An antibody Fv against a putative Se/S carrier protein

The binder covered one face of a helix, together with neighboring strands and loops, on a putative Se/S carrier protein-like domain-containing protein from Bacillota. This surface mixed aromatic, aliphatic and charged side chains.

Target sequence: MLSCVITFPSVYHAFRAKKILRENGILAELIPVPRELSASCEGLAAQVAEHEVDRAVEVLGAKGIAMLQKGVKLIQAY

Starting design: VH: DVKLQESGGGLVQPGGSLKLSCAASGFTFSKYEMSWVRQTPEKRLEWVAYIASDGGETYYPDTVKGRFTISRDNAKNTLYLQMNSLKEDTAMYYCARFNFISISSYGKDVWGAGTTVTVSS VL: DIQMTQSPSSLSASLGGKVTITCKASQDLYRVVAWYQHKPGKGPRLLIHYADRLEPGIPSRFSGSGSGRDYSFSISNLEPEDIATYYCLQFGEEATFGGGTKLEIK

Predicted structure:
Amino acid sequence: MLSCVITFPSVYHAFRAKKILRENGILAELIPVPRELSASCEGLAAQVAEHEVDRAVEVLGAKGIAMLQKGVKLIQAY
Amino acid sequence: DVKLQESGGGLVQPGGSLKLSCAASGFTFSKYEMSWVRQTPEKRLEWVAYIASDGGETYYPDTVKGRFTISRDNAKNTLYLQMNSLKEDTAMYYCARFNFISISSYGKDVWGAGTTVTVSS
Amino acid sequence: DIQMTQSPSSLSASLGGKVTITCKASQDLYRVVAWYQHKPGKGPRLLIHYADRLEPGIPSRFSGSGSGRDYSFSISNLEPEDIATYYCLQFGEEATFGGGTKLEIK
């Protein structure tokens, strides 16, 4: 179950992030930024499992991927 | 009147260099990321360079990486493309304020009419 | 690299008719797909973004749909001004255009 999100400055960053996470064995799905995190619903977020989010942020940071919100738990995880 | 005007195209020999310019007007240039896109003689559209609004990030496809350099001068509202080691690069080159960032931002896409680069011996 | 396969490469259709163009991506695009119109002597014109969102000023006879790897674009009630080449575009990993579809009206 993917219950946490990481948000990015751009769609490009989100796609790069998914690729990097996949290469490091971390499952991520891209979703529109949830409305509770952005009034305009701009961009994409990477949805990851709660137990992997700290590692995901560390991996992305090591690769120089800019992030805005670094692991916010979704109330209605799927 | 949002406008982009490319210039600097021309005929160049293989291995040569050329620098394209794009003058921007009618908007706050420094707030927007910019791109170069080319149309090949085969009518394929290819993105060739991206630059962030402050110039801090640039991206290129593998086909031009190491040979092309995108840059900008926000004080002059001008975008540049330095093209080196030219080879199979004949195309119409477009300057674009590309809606690259957001899924909800529309009506902000702007393109110039293009400038032609021909690489011929 | 994300590859975009656009089909068909050319179309001929009658005025007032309907055409549909498809793009298939090599991986999920999460609906981050745009459709462009390109006429000679002009820059490309954005018609649709995020798979199905019409740009301001674009007639509703243009439409888009799709999800995952499969996306479609349609023009209803074809008019002479619709003679152009049409491209899909994905913005993900790197911007990649489909191969283009040349539309002629007979």

All structures and binding effects described here were computed, not measured. Binder residues are marked HC (heavy chain) or LC (light chain), and unmarked residues belong to the target. Numbering is sequential along each chain.

The target helix presented V11, Y12, F15, R16 and K18. Strands supplied E29, L30, P32 and L44, and loops supplied S10 and the stretch from S40 to G43. Each candidate was made from the running best, initially the starting design, and compared with it.

The first candidate combined HC Y59->M and LC Y30->V. HC Y59 had rested on Y12, while LC Y30 had lain against F15, K18 and L30 and hydrogen bonded to K18 and E29. The pair was predicted to destabilize the complex greatly, and no reliable pose emerged. Valine has neither tyrosine's broad ring nor its hydroxyl, so the LC change was a plausible cause, though it was not tested alone.

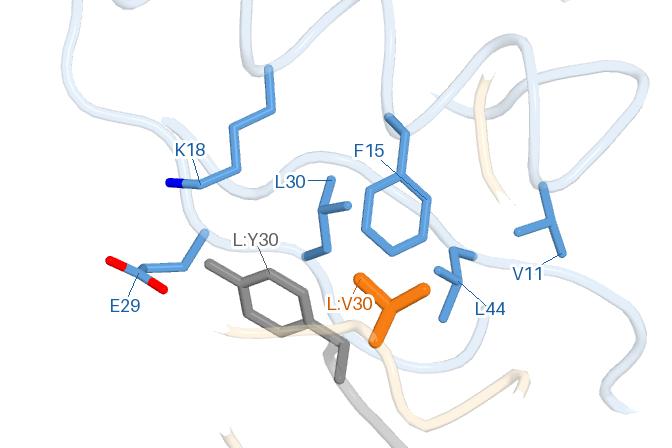
LC Y30->V laid onto the earlier pose near F15, K18, E29 and L30, with the old side chain gray, the new one orange and target residues blue. Here and below, any dashes link polar atoms that lie close in one sampled model; a bond that most other predictions lack is treated as absent in the text.

Next came HC I101->M and LC L29->M. HC I101 had contacted S10 and shared a backbone hydrogen bond with V11, and LC L29 had only grazed F15. These substitutions were predicted to stabilize the complex and gave a new running best. HC M101 kept both interactions and added Y12, LC M29 settled against F15, and HC S102 gained a hydrogen bond to the E42 backbone. Methionine's longer, flexible chain probably reached surface that the branched residues could not.

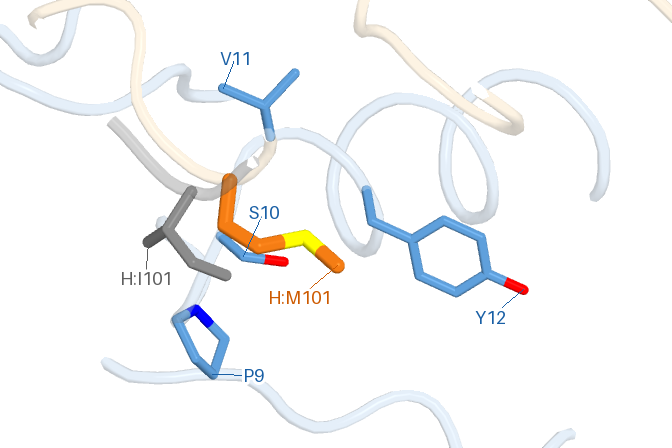
HC I101->M beside target P9, S10, V11 and Y12.

The third candidate carried HC I103->Y, LC G92->D and LC E93->D. HC I103 had nestled against P32, E42 and L44, with a backbone hydrogen bond to E42. LC G92 had skimmed the helix, and LC E93 had contacted Y12 and formed a salt bridge with R16. A large destabilization was predicted, with no dependable pose. Crowding by tyrosine or a new charge beside the helix's nonpolar face could have been responsible.

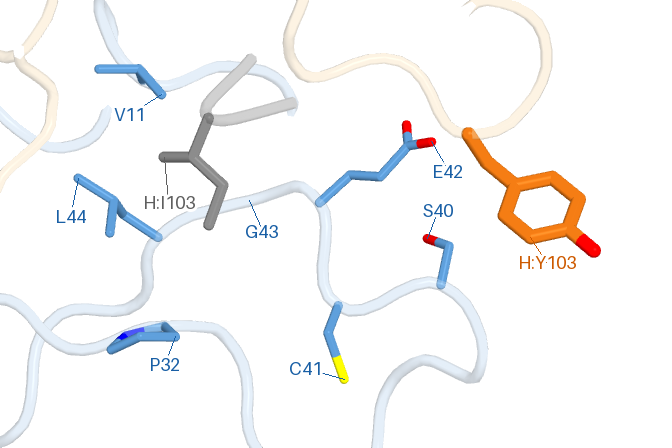
HC I103->Y laid onto the earlier pose near target P32, E42 and L44.

HC S102->R and LC Y50->L replaced a serine bonded to the E42 backbone and a tyrosine that brushed P32. This candidate was predicted to destabilize the complex. Neither new residue held a steady contact, and the hydrogen bond from LC Y30 to K18 disappeared. Placing arginine near the acidic E42 had not been enough to produce a salt bridge.

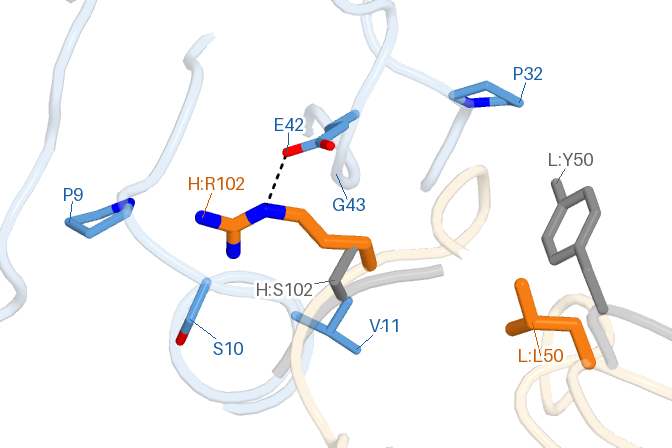
HC S102->R and LC Y50->L with target S10, P32 and E42.

The fifth candidate, LC Y50->F with LC F91->I, altered residues lightly touching P32 and V11, respectively. The prediction was a less stable complex. LC F50 lost touch with the target, LC I91 only grazed V11 and Y12, and hydrogen bonds to E42 and K18 were lost elsewhere. These marginal residues may have helped position their neighbors.

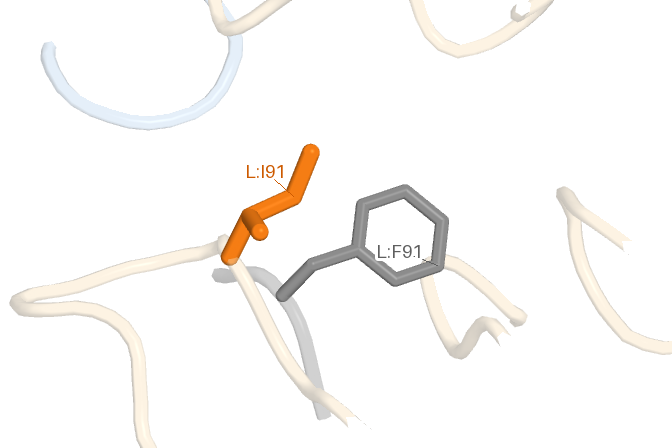
LC F91->I, with no target residue close enough to be drawn.

LC Y50->V, LC F91->I and LC E93->Y revisited those light contacts and also replaced the salt bridge partner of R16. Together they were predicted to destabilize the complex severely. Without a trustworthy pose, contacts could not explain the result.

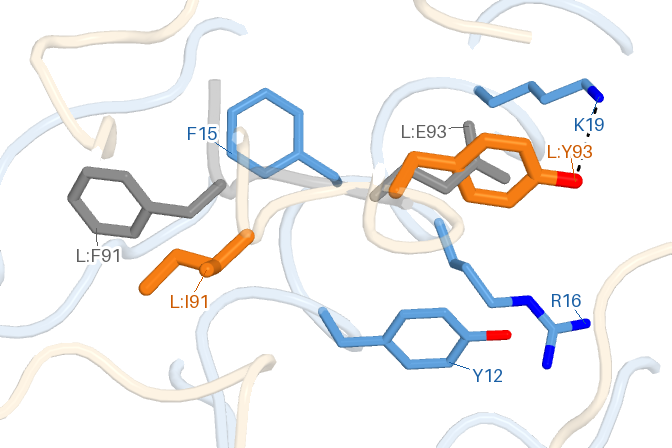
LC E93->Y and LC F91->I with target Y12, F15, R16 and K19.

The seventh candidate paired HC M101->V with HC I103->M. The old methionine had contacted S10 and Y12, and the old isoleucine P32, E42 and L44. Destabilization was predicted. HC V101 retained only S10, HC M103 scarcely reached E42, and their backbone hydrogen bonds to V11 and E42 were gone. Side-chain fit probably helped hold this loop's backbone against the target.

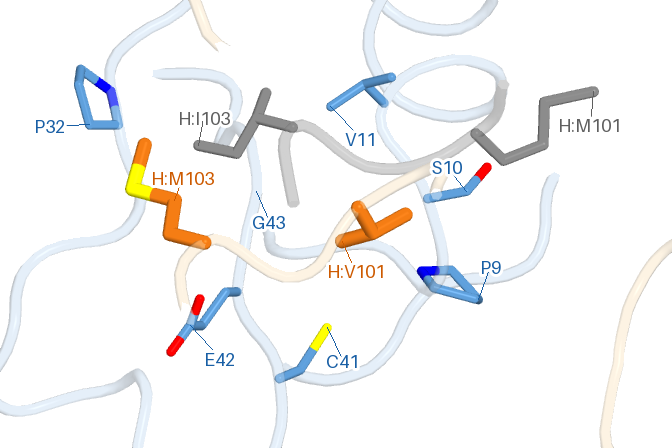
HC I103->M and HC M101->V near target S10, V11, P32 and E42, with the old binder laid onto the new pose.

HC Y59->L and HC F100->R replaced a ring resting on Y12 and another that now barely reached V11. The pair was predicted to stabilize the complex and was carried forward. Both new residues lay against Y12, and LC E93 gained contact with F15. Leucine apparently sufficed as a nonpolar partner, and arginine's flat, charged end can suit an aromatic ring, but their contributions were not separated.

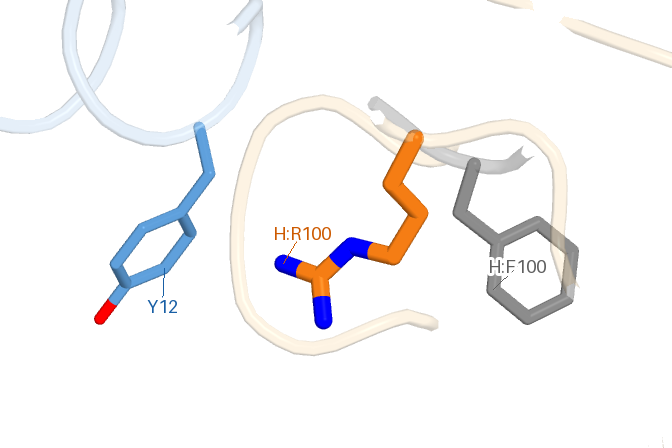
HC F100->R beside target Y12.

The ninth candidate combined HC S102->Y, HC Y106->N, LC E55->Q and LC F91->W. HC S102 had contacted E42, LC F91 had grazed V11, and the other two had no steady contact. The complex was predicted to be more stable, and this became the running best. HC Y102 stayed on E42, LC W91 pressed against V11, and the backbone bond from HC M101 to V11 reappeared. HC N106 and LC Q55 made no lasting contact. The larger rings may have filled space at the interface.

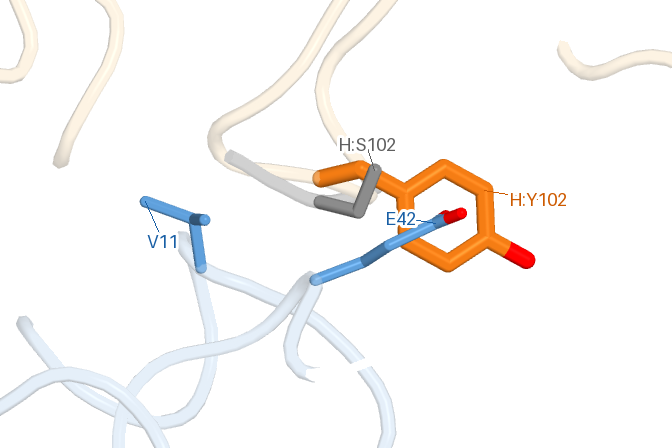
HC S102->Y with target V11 and E42.

HC E57->Q, LC D52->S and LC E93->L followed. HC E57 had brushed Y12 and H13, LC D52 had no steady partner, and LC E93 now lay on F15 without its salt bridge. Predicted to stabilize the complex, all three joined the running best. LC L93 contacted Y12, F15 and R16, and LC E94 gained a hydrogen bond to Y12, while HC Q57 and LC S52 held no steady contact. Leucine likely suited this aromatic patch better than an unpaired carboxylate, which is costly to remove from water.

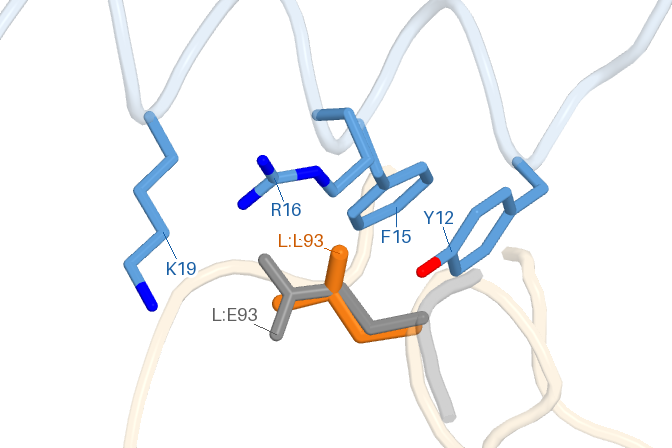
LC E93->L among target Y12, F15, R16 and K19.

The eleventh candidate carried HC M101->W, HC S104->V and LC Y30->N. HC M101 had engaged S10 and V11, HC S104 had touched E42, and LC Y30 had bridged the helix and the E29 strand. The set was predicted to destabilize the complex sharply, and no pose could be trusted. Tryptophan may have been too bulky, or asparagine too short to replace that bridge.

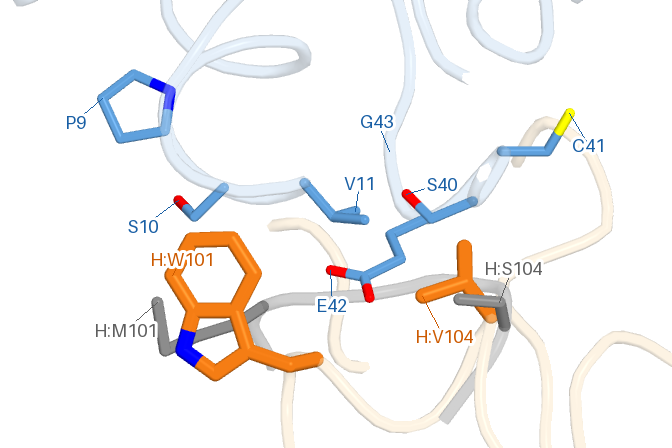
HC M101->W and HC S104->V laid onto the earlier pose near target S10, V11 and E42.

HC I103->L and HC S104->P changed the isoleucine on P32, E42 and L44 and the adjacent serine on E42. A large loss of complex stability was predicted. HC L103 contacted V11, G43 and L44, and HC P104 stayed on E42, but the backbone bonds to E42 and V11 were lost. Different branching or proline's restricted backbone probably reshaped the loop.

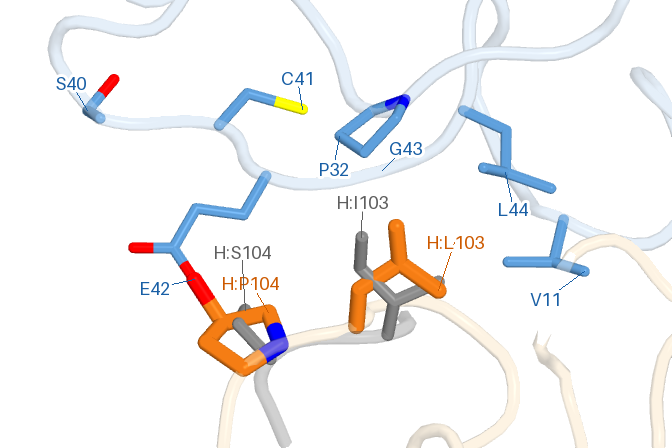
HC I103->L and HC S104->P with target V11, P32, E42, G43 and L44.

The thirteenth candidate replaced the same residues, with the same prior contacts, through HC I103->F and HC S104->M. It was predicted to destabilize the complex greatly. HC F103 had no steady contact, while HC M104 lay on P32 and G43. HC S105 gained a hydrogen bond to E42, but both backbone bonds were again absent. The loop seemed to have shifted to accommodate the larger residues.

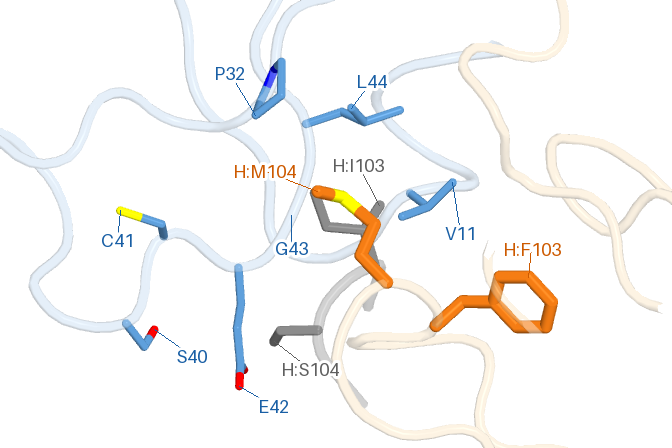
HC I103->F and HC S104->M with target P32, E42, G43 and L44.

HC S104->R and LC Y50->F replaced the serine on E42 and the tyrosine skimming P32 and L44. The computed effect was destabilizing. HC R104 contacted C41 and hydrogen bonded to its backbone, and LC F50 made no steady contact. The new bond apparently did not repay what was given up.

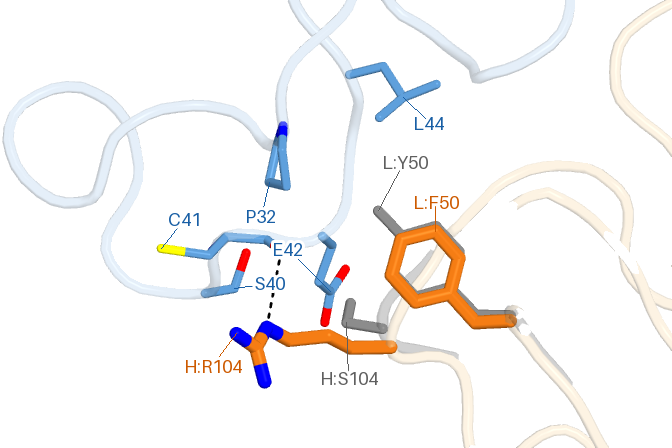
HC S104->R and LC Y50->F with target P32, C41, E42 and L44.

The fifteenth candidate combined HC M101->Y, HC Y102->S, LC Y50->R and LC E94->I. The old HC residues had engaged S10, V11 and E42, LC Y50 had brushed P32 and L44, and LC E94 had bonded to Y12. Strong destabilization of the complex was predicted. HC Y101 and LC R50 formed hydrogen bonds to S10 and E42, respectively, but HC S102 and LC I94 made only glancing contacts. HC I103 lost P32, L44 and its backbone bond, which probably outweighed the polar gains.

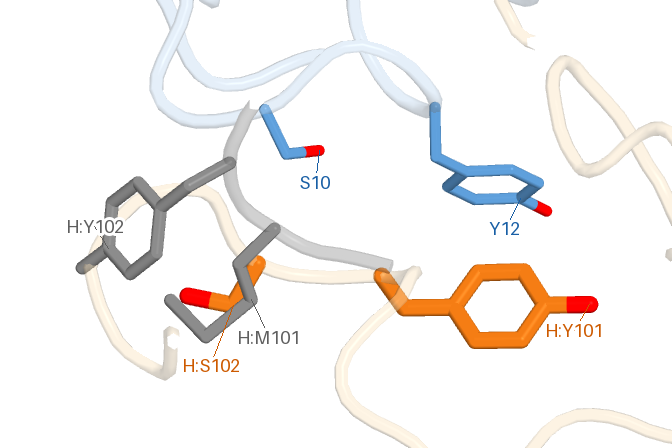
HC M101->Y and HC Y102->S near target S10 and Y12, with the old binder laid onto the new pose.

The overall best was the tenth candidate, predicted to form a far more stable complex than the starting design, with a confidently modelled interface. It carried HC E57->Q, Y59->L, F100->R, I101->M, S102->Y and Y106->N on the heavy chain, and LC L29->M, D52->S, E55->Q, F91->W and E93->L on the light chain.

Final design: VH: DVKLQESGGGLVQPGGSLKLSCAASGFTFSKYEMSWVRQTPEKRLEWVAYIASDGGQTLYPDTVKGRFTISRDNAKNTLYLQMNSLKEDTAMYYCARFNRMYISSNGKDVWGAGTTVTVSS VL: DIQMTQSPSSLSASLGGKVTITCKASQDMYRVVAWYQHKPGKGPRLLIHYASRLQPGIPSRFSGSGSGRDYSFSISNLEPEDIATYYCLQWGLEATFGGGTKLEIK

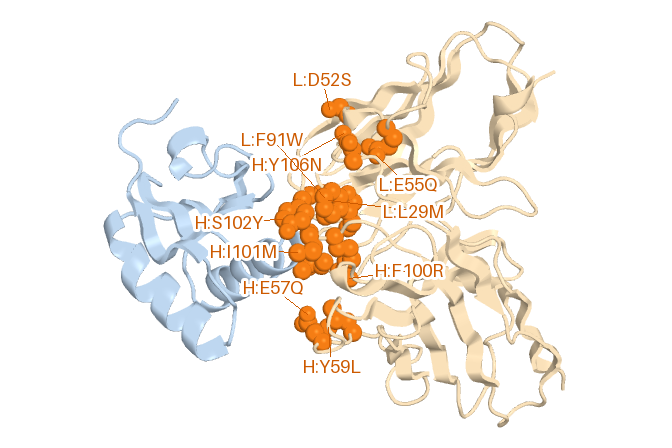
The final complex, with the target pale blue, the binder pale orange and side chains that differ from the start as orange spheres.

The predictions favored nonpolar cover for the target helix: LC W91 and LC V32 on V11, HC L59 on Y12, LC M29 on F15, and LC L93 across Y12 and F15. LC Y30 supplied a ring and hydrogen bonds to K18 and E29, and LC E94 a polar partner for Y12. In the third HC binding loop, they favored flexible methionine at HC 101, isoleucine at HC 103 and small serine at HC 104, with backbone hydrogen bonds to V11 and E42 and HC Y102 against E42.

Because substitutions always came in groups, each single preference remained an inference. The predictions disfavored candidates that replaced HC I103, HC S104, LC Y30 or LC Y50, put valine or an aromatic ring at HC 101, or put isoleucine at LC 91, and new polar contacts did not rescue those that lost the loop's backbone bonds.